# Mutating a minibinder against a Bacillaceae GAF domain-containing protein

Target sequence: MTISTDLASIHILSSVYQSNNISEICLKTVKTLCEKVDYINWAGIYLHENEETRLHASAGDGENMQSQLAFPIKNRNEEIGVLVVKSRQWIVFDVTDVSTLETVAFELGELCT

Starting binder: QSAEEIFEKAKEAMREFARELGNARVRVFEENNPERPALIFVLTTDNGARLFYVDSDGVVFDKETGRYYSSVEELLEELRSQ

Here is the predicted structure of the unmutated complex.
Amino acid sequence: MTISTDLASIHILSSVYQSNNISEICLKTVKTLCEKVDYINWAGIYLHENEETRLHASAGDGENMQSQLAFPIKNRNEEIGVLVVKSRQWIVFDVTDVSTLETVAFELGELCT
Amino acid sequence: QSAEEIFEKAKEAMREFARELGNARVRVFEENNPERPALIFVLTTDNGARLFYVDSDGVVFDKETGRYYSSVEELLEELRSQ
Repeated sequence: MTISTDLASIHILSSVYQSNNISEICLKTVKTLCEKVDYINWAGIYLHENEETRLHASAGDGENMQSQLAFPIKNRNEEIGVLVVKSRQWIVFDVTDVSTLETVAFELGELCT
Repeated sequence: QSAEEIFEKAKEAMREFARELGNARVRVFEENNPERPALIFVLTTDNGARLFYVDSDGVVFDKETGRYYSSVEELLEELRSQ
């Protein structure tokens, strides 16, 4: 179990109660992932606006990446964005990472009501 | 032969295996590294969740055990024997 990912999710979720600004929450989310999870070297949140997808918030250094995961951010069963994480390490993510990041993406989608 | 065909066969085999178990679920993620495309399968059973990587050549890596399999079918033979 990668306890740092679980700890990062706790920090992210707690910041929700301190802000009504989705942009601030997105920025804190990507910064926390990169700061607390040592193998997450870049994280970004893309939001869909009409027919365009734009990078809304990011943290980390995007060079020399070997792996990445993408998690849809959904509101009312509609994909409104994507949470992307990247690592310089190949085959680094485990089942706990996947479950935790899915939960973070789910909670981000619930906030965009 | 193609990566796309290999990935689709892997998805079919894993989903069929989950249906054979009757109480299992398979989730599929796509690793979007253009130099090393791969699928990530998360198989959840009553005994917990397992994660496997499948690359574009069909080689499987079991992250928990560190073992490689030459194909999803070889992995499934191992899982059925357990």

All structures and binding effects described here are computed predictions, not measurements.

## R36N and Y53M

R36N with Y53M in the binder weakens predicted binding. Neither the starting design nor this mutant has a reliable placement on the target, so contacts cannot explain the result. The starting design remains the parent, the best design so far.

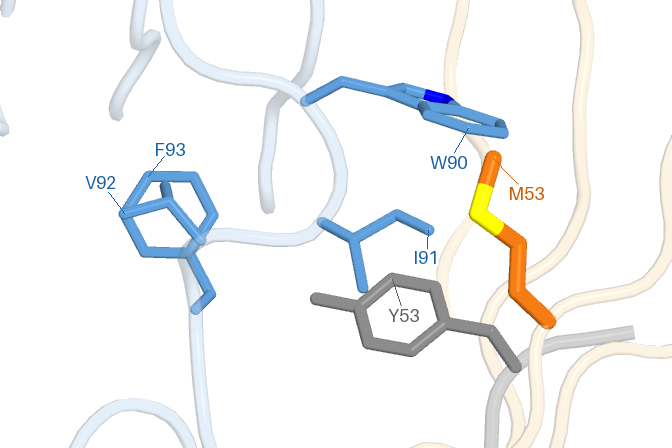
Y53M near target W90, I91 and F93, with the old side chain gray, the new one orange and target residues blue. Throughout, dashed lines are the polar contacts of just the one model drawn; the description keeps to bonds found in a majority of the models.

## N32R and F61V

Per the prediction, N32R with F61V probably lowers affinity. A binder loop gains a charge and strand 4 loses a ring, but the binding mode is still uncertain. Both mutations are dropped.

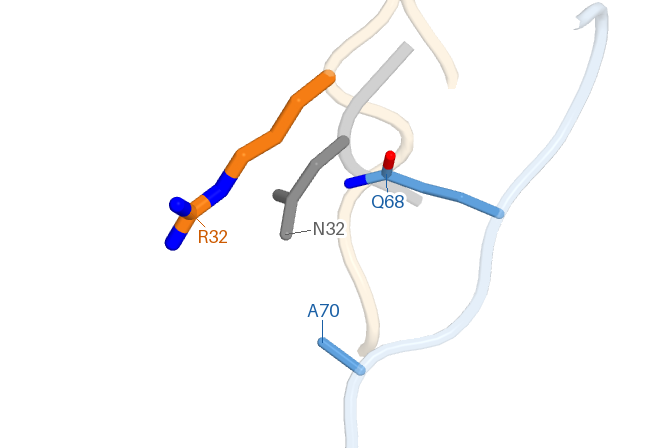
N32R beside target Q68 and A70.

## N32S and R36F

What N32S and R36F do is reduce predicted binding. These loop changes also leave the complex too poorly defined to interpret, and the parent stays.

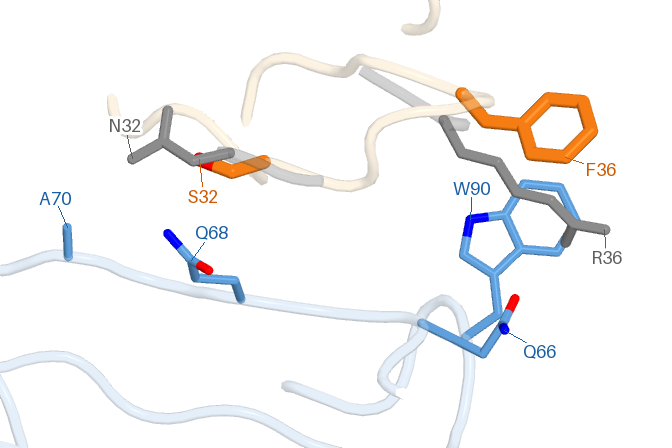
N32S and R36F with target Q66, Q68, A70 and W90.

## F29Y and N32G

The computed effect of F29Y with N32G is favorable, and a well-defined complex appears. On binder strand 1, Y29 rests against target F71 and V98 and hydrogen-bonds to E102. Tyrosine plausibly suits this hydrophobic patch with its acidic edge. Binder G32 only grazes target Q68, though its flexibility may help the loop settle. This mutant becomes the parent.

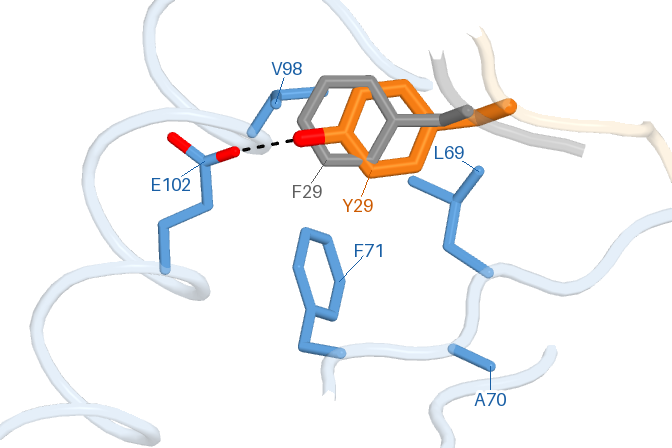
F29Y among target L69, F71, V98 and E102.

## E31D and D46K

E31D with D46K: a better predicted binder. Binder E31 only skims target S67, Q68 and F93, whereas D31 hydrogen-bonds to S67 and the Q68 backbone. The shorter side chain seems to place its carboxylate better. Binder position 46 has no lasting target contact either way. Both mutations carry forward.

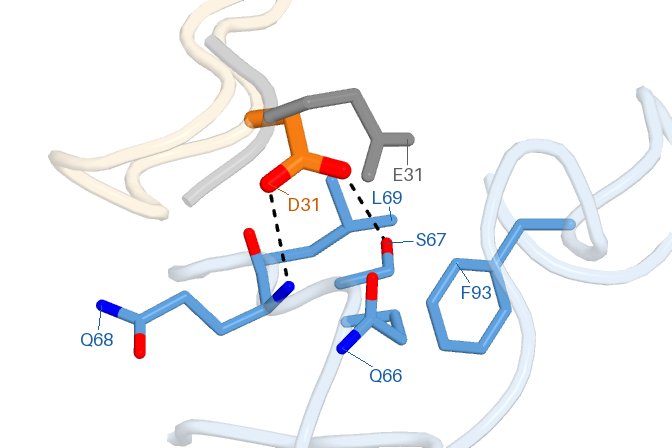
E31D beside target S67, Q68, L69 and F93.

## R27L and Y29A

Once R27L and Y29A are introduced, predicted binding becomes far weaker, with no reliable placement. In the parent, R27 forms a salt bridge with target E102, and Y29 hydrogen-bonds to that acid while covering target F71 and V98. Neither new side chain can make those polar bonds, a likely cause of the loss. The parent stays.

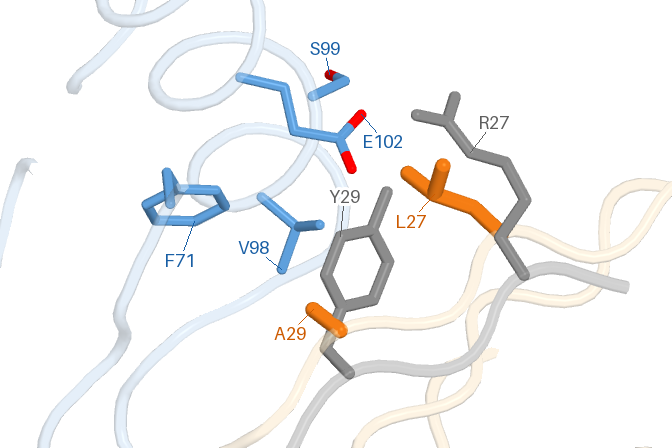
R27L and Y29A facing target F71, V98 and E102.

## R36H and Y68E

R36H with Y68E strengthens modelled binding. Binder H36 keeps arginine's hydrogen bond to target Q66 and its packing against W90, and adds a backbone hydrogen bond to W90. Binder position 68 loses a faint contact with target I91. Either change could contribute, and both are kept.

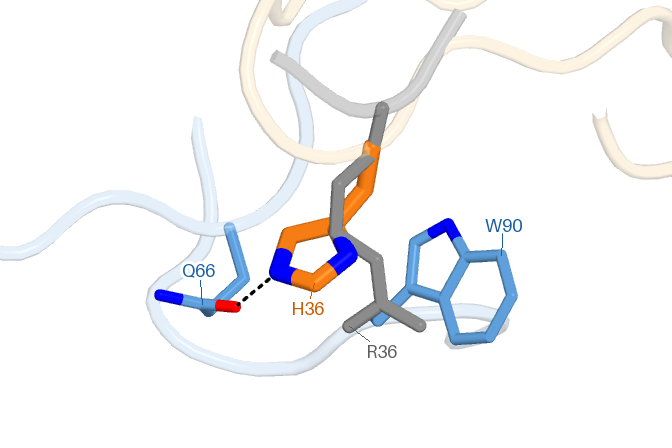
R36H with target Q66 and W90.

## H36L and L51W

According to the prediction, H36L with L51W probably lowers affinity sharply, and the complex becomes uncertain. Leucine lacks the polar ring of binder H36. On strand 3, binder L51 lies against target D94, V95 and V98, where tryptophan may be too bulky. Neither mutation is kept.

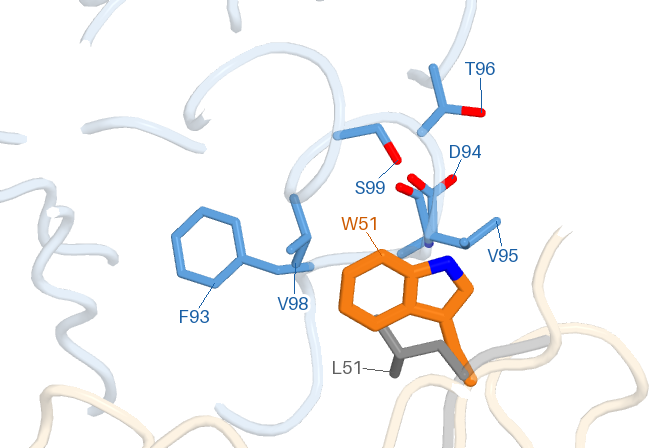
L51W, laid onto the parent's pose, near target D94, V95 and V98.

## A49M and L51F

What A49M and L51F do is greatly reduce predicted binding, leaving no dependable pose. In the parent, A49 grazes target V95 and L51 sits against it, so enlarging both may crowd that target helix. The parent is unchanged.

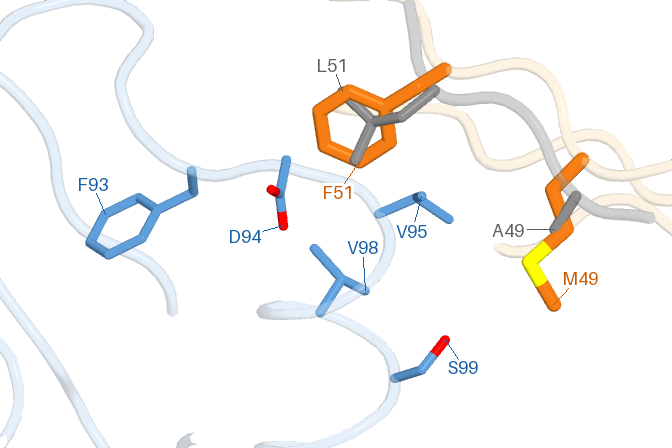
A49M and L51F near target D94, V95 and V98.

## E30Y and E64N

The predicted effect of E30Y with E64N is favorable. Their own contacts do not explain it: binder position 30 still only brushes target Q68 and L69, and position 64 has no steady partner. Nearby, binder D31 gains packing against target L69 and binder K63 hydrogen-bonds to the target I91 backbone, while binder N33 loses its bond to the target Q66 backbone. This mutant is the new parent.

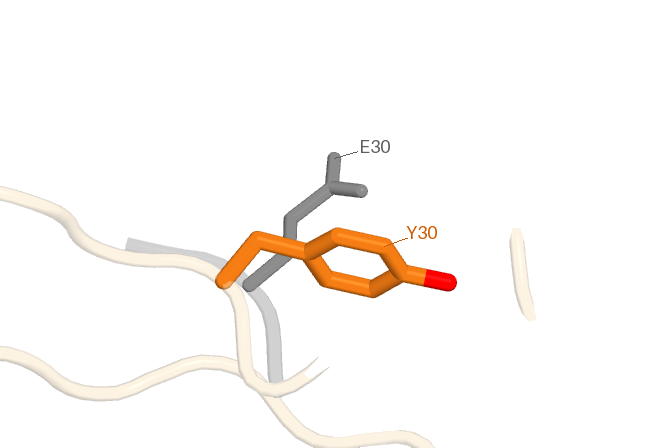
E30Y, with no target residue close enough to be drawn.

## N33T, H36R and L76I

N33T, H36R and L76I: a worse predicted binder. Binder T33 still meets target Q66 but lacks asparagine's contact with S67 and hydrogen bond to the M65 backbone. Binder R36 only skims target Q66 and W90, and position 76 stays off the interface. Binder G32 also loses its backbone bond with target Q68, suggesting a loosened loop. All three are discarded.

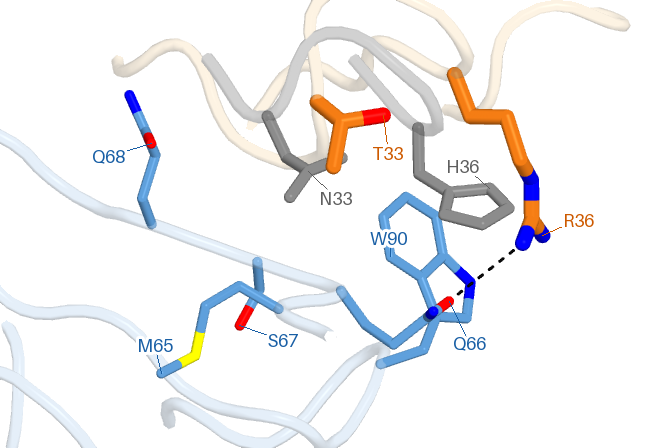
N33T and H36R with target M65, Q66, S67 and W90.

## A49S and F61L

Once A49S and F61L are introduced, the design is expected to bind more weakly. Binder F61 lies against target W90 and I91, while the smaller leucine scarcely reaches I91. Binder S49 also has less contact with target V95 than alanine has. Thinner hydrophobic packing is a plausible cause, and the parent stays.

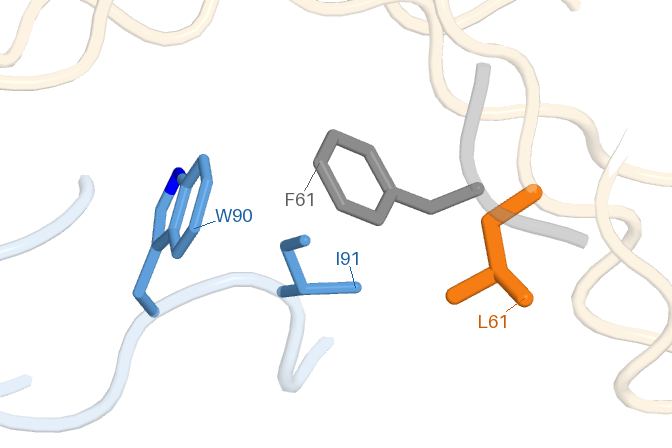
F61L beside target W90 and I91.

## G32Q and K63P

G32Q with K63P weakens predicted binding. Binder Q32 preserves the backbone hydrogen bond with target Q68. Binder K63, however, runs along target I91, V92 and D94 and hydrogen-bonds to the I91 backbone, whereas proline retains only packing against I91. That shorter reach may explain the loss. Both mutations are dropped.

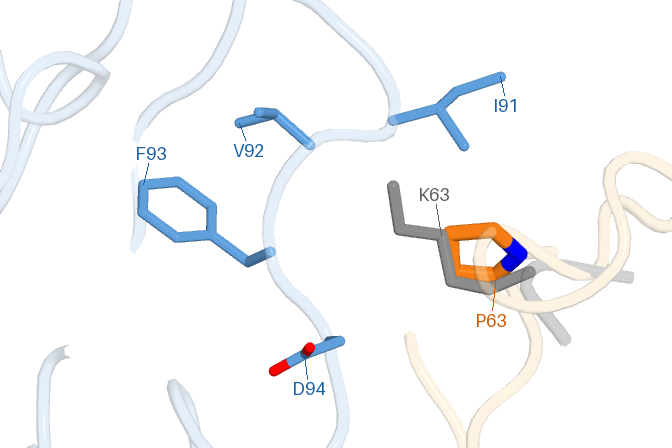
K63P near target I91, V92 and D94.

## Y30F and Y53Q

Per the prediction, Y30F with Y53Q probably lowers affinity greatly, and the placement becomes unreliable. Binder Y30 has only glancing contacts, but Y53 rests on target I91 and hydrogen-bonds to the F93 backbone. Glutamine may be unable to combine those roles. The parent is retained.

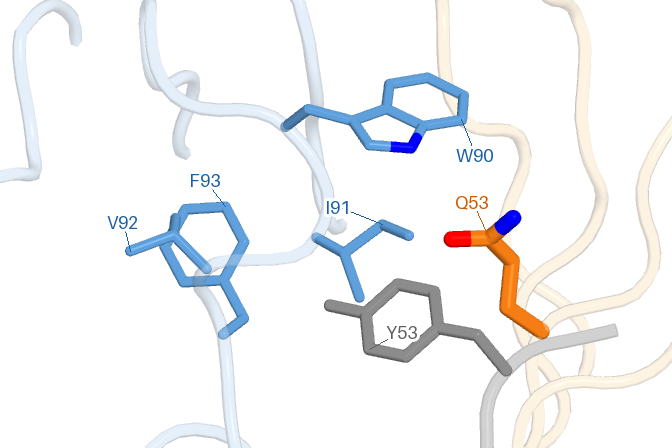
Y53Q beside target W90, I91, V92 and F93.

## D31N and H36Y

What D31N and H36Y do is cut predicted binding severely. Binder N31 hydrogen-bonds to the target backbone at Q66 and Q68, but lacks aspartate's charge and its contact with target L69. Binder Y36 keeps its packing but loses the hydrogen bond to target Q66. Binder I40 and D55 also come away from target L69 and W90, respectively. These shifts only partly explain so large a drop. Neither mutation is kept.

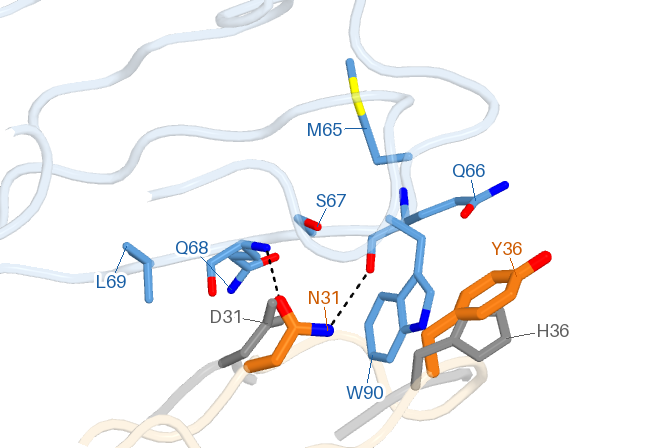
D31N and H36Y with target Q66, Q68, L69 and W90.

## R50L and L51F

The computed effect of R50L with L51F is unfavorable. Binder position 50 loses its charge and a slight contact with target V95. Binder F51 reaches target F93 and V98 as well as D94 and V95, so a ring can be accommodated here, but touching more residues need not mean a better fit. The parent stays.

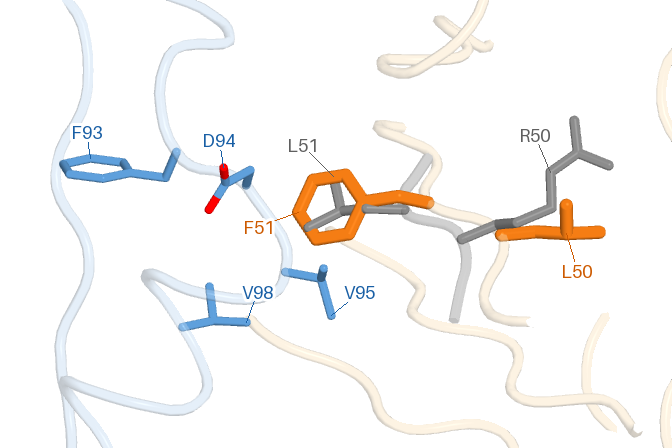
R50L and L51F near target F93, D94, V95 and V98.

## H36R, I40A and A49S

H36R, I40A and A49S: a better predicted binder. Binder R36 stays against target W90 and trades the Q66 hydrogen bond for a backbone bond to W90. Binder A40 leaves target L69, and S49 only grazes target V95. Meanwhile, binder Y29 reaches target L69, and binder N33 switches its hydrogen bonding from target M65 to Q66.

H36R and A49S each appear in earlier losing mutants, so their value may depend on context. Perhaps the smaller A40 lets the interface repack, though no mutant isolates it. All three carry forward.

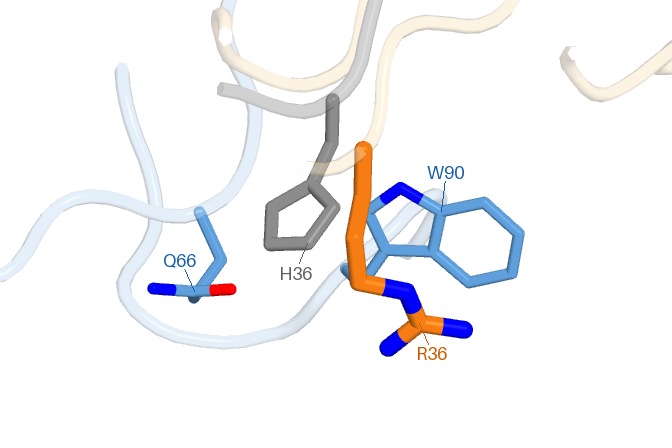
H36R with target Q66 and W90.

## N33K and Y53L

Once N33K and Y53L are introduced, the design becomes a far weaker predicted binder without a reliable pose. Binder N33 hydrogen-bonds to both the backbone and side chain of target Q66, which lysine may not manage. Binder L53 has no hydroxyl to offer the target F93 backbone. Both mutations are rejected.

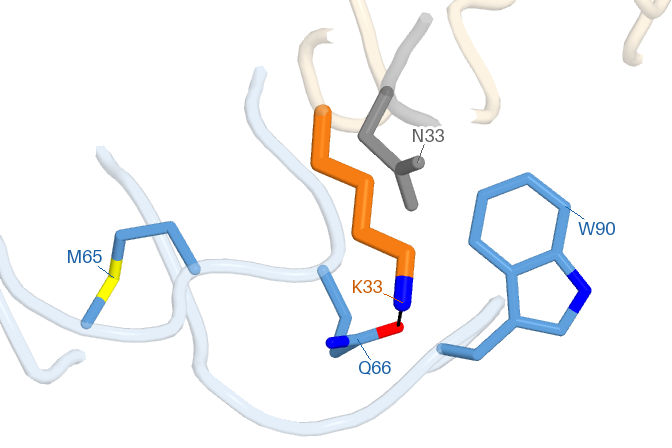
N33K near target M65, Q66 and W90.

## The best design and what the target favors

The best design overall is the H36R, I40A and A49S mutant: QSAEEIFEKAKEAMREFARELGNARVRVYYDGNPERPALAFVLTTKNGSRLFYVDSDGVVFDKNTGREYSSVEELLEELRSQ

It is predicted to bind far better than the start, with a well-defined interface. It carries F29Y, E30Y, E31D, N32G, I40A, D46K, A49S, E64N and Y68E, with position 36 back at arginine.

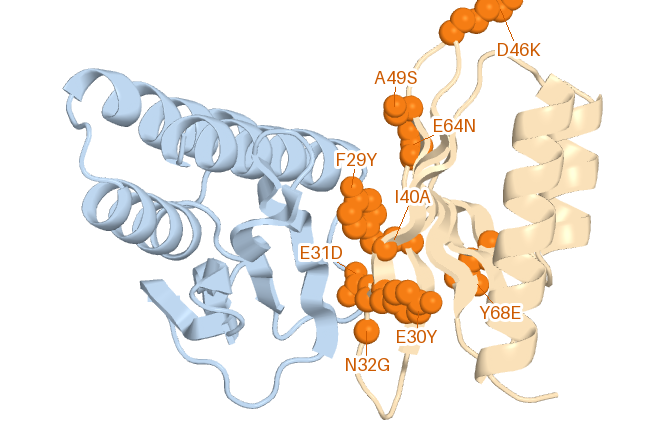
The final complex, with the target pale blue, the binder pale orange and side chains that differ from the start as orange spheres.

Because every mutant combines changes, preferences at single positions are inferences. On binder strand 1, the predictions favor a positive R27 and a hydroxyl-bearing Y29 facing target E102, with the tyrosine ring covering target L69, F71 and V98. Short polar side chains, binder D31 and N33, suit the target stretch from Q66 to Q68, with glycine between them. Binder position 36 accepts histidine or arginine against target W90, depending on its surroundings.

On strands 3 and 4, the predictions favor a medium-sized hydrophobic L51 against target V95 and V98, and aromatic Y53 and F61 against the target loop around I91. Binder Y53 and K63 hydrogen-bond to that loop's backbone, while binder V42 and D55 add packing against target V98 and W90, respectively.

The predictions disfavor stripping away the partners of target E102, placing bulky rings at binder position 51, removing the rings at binder positions 53 and 61, and replacing binder D31, N33 or K63 with the side chains tried here.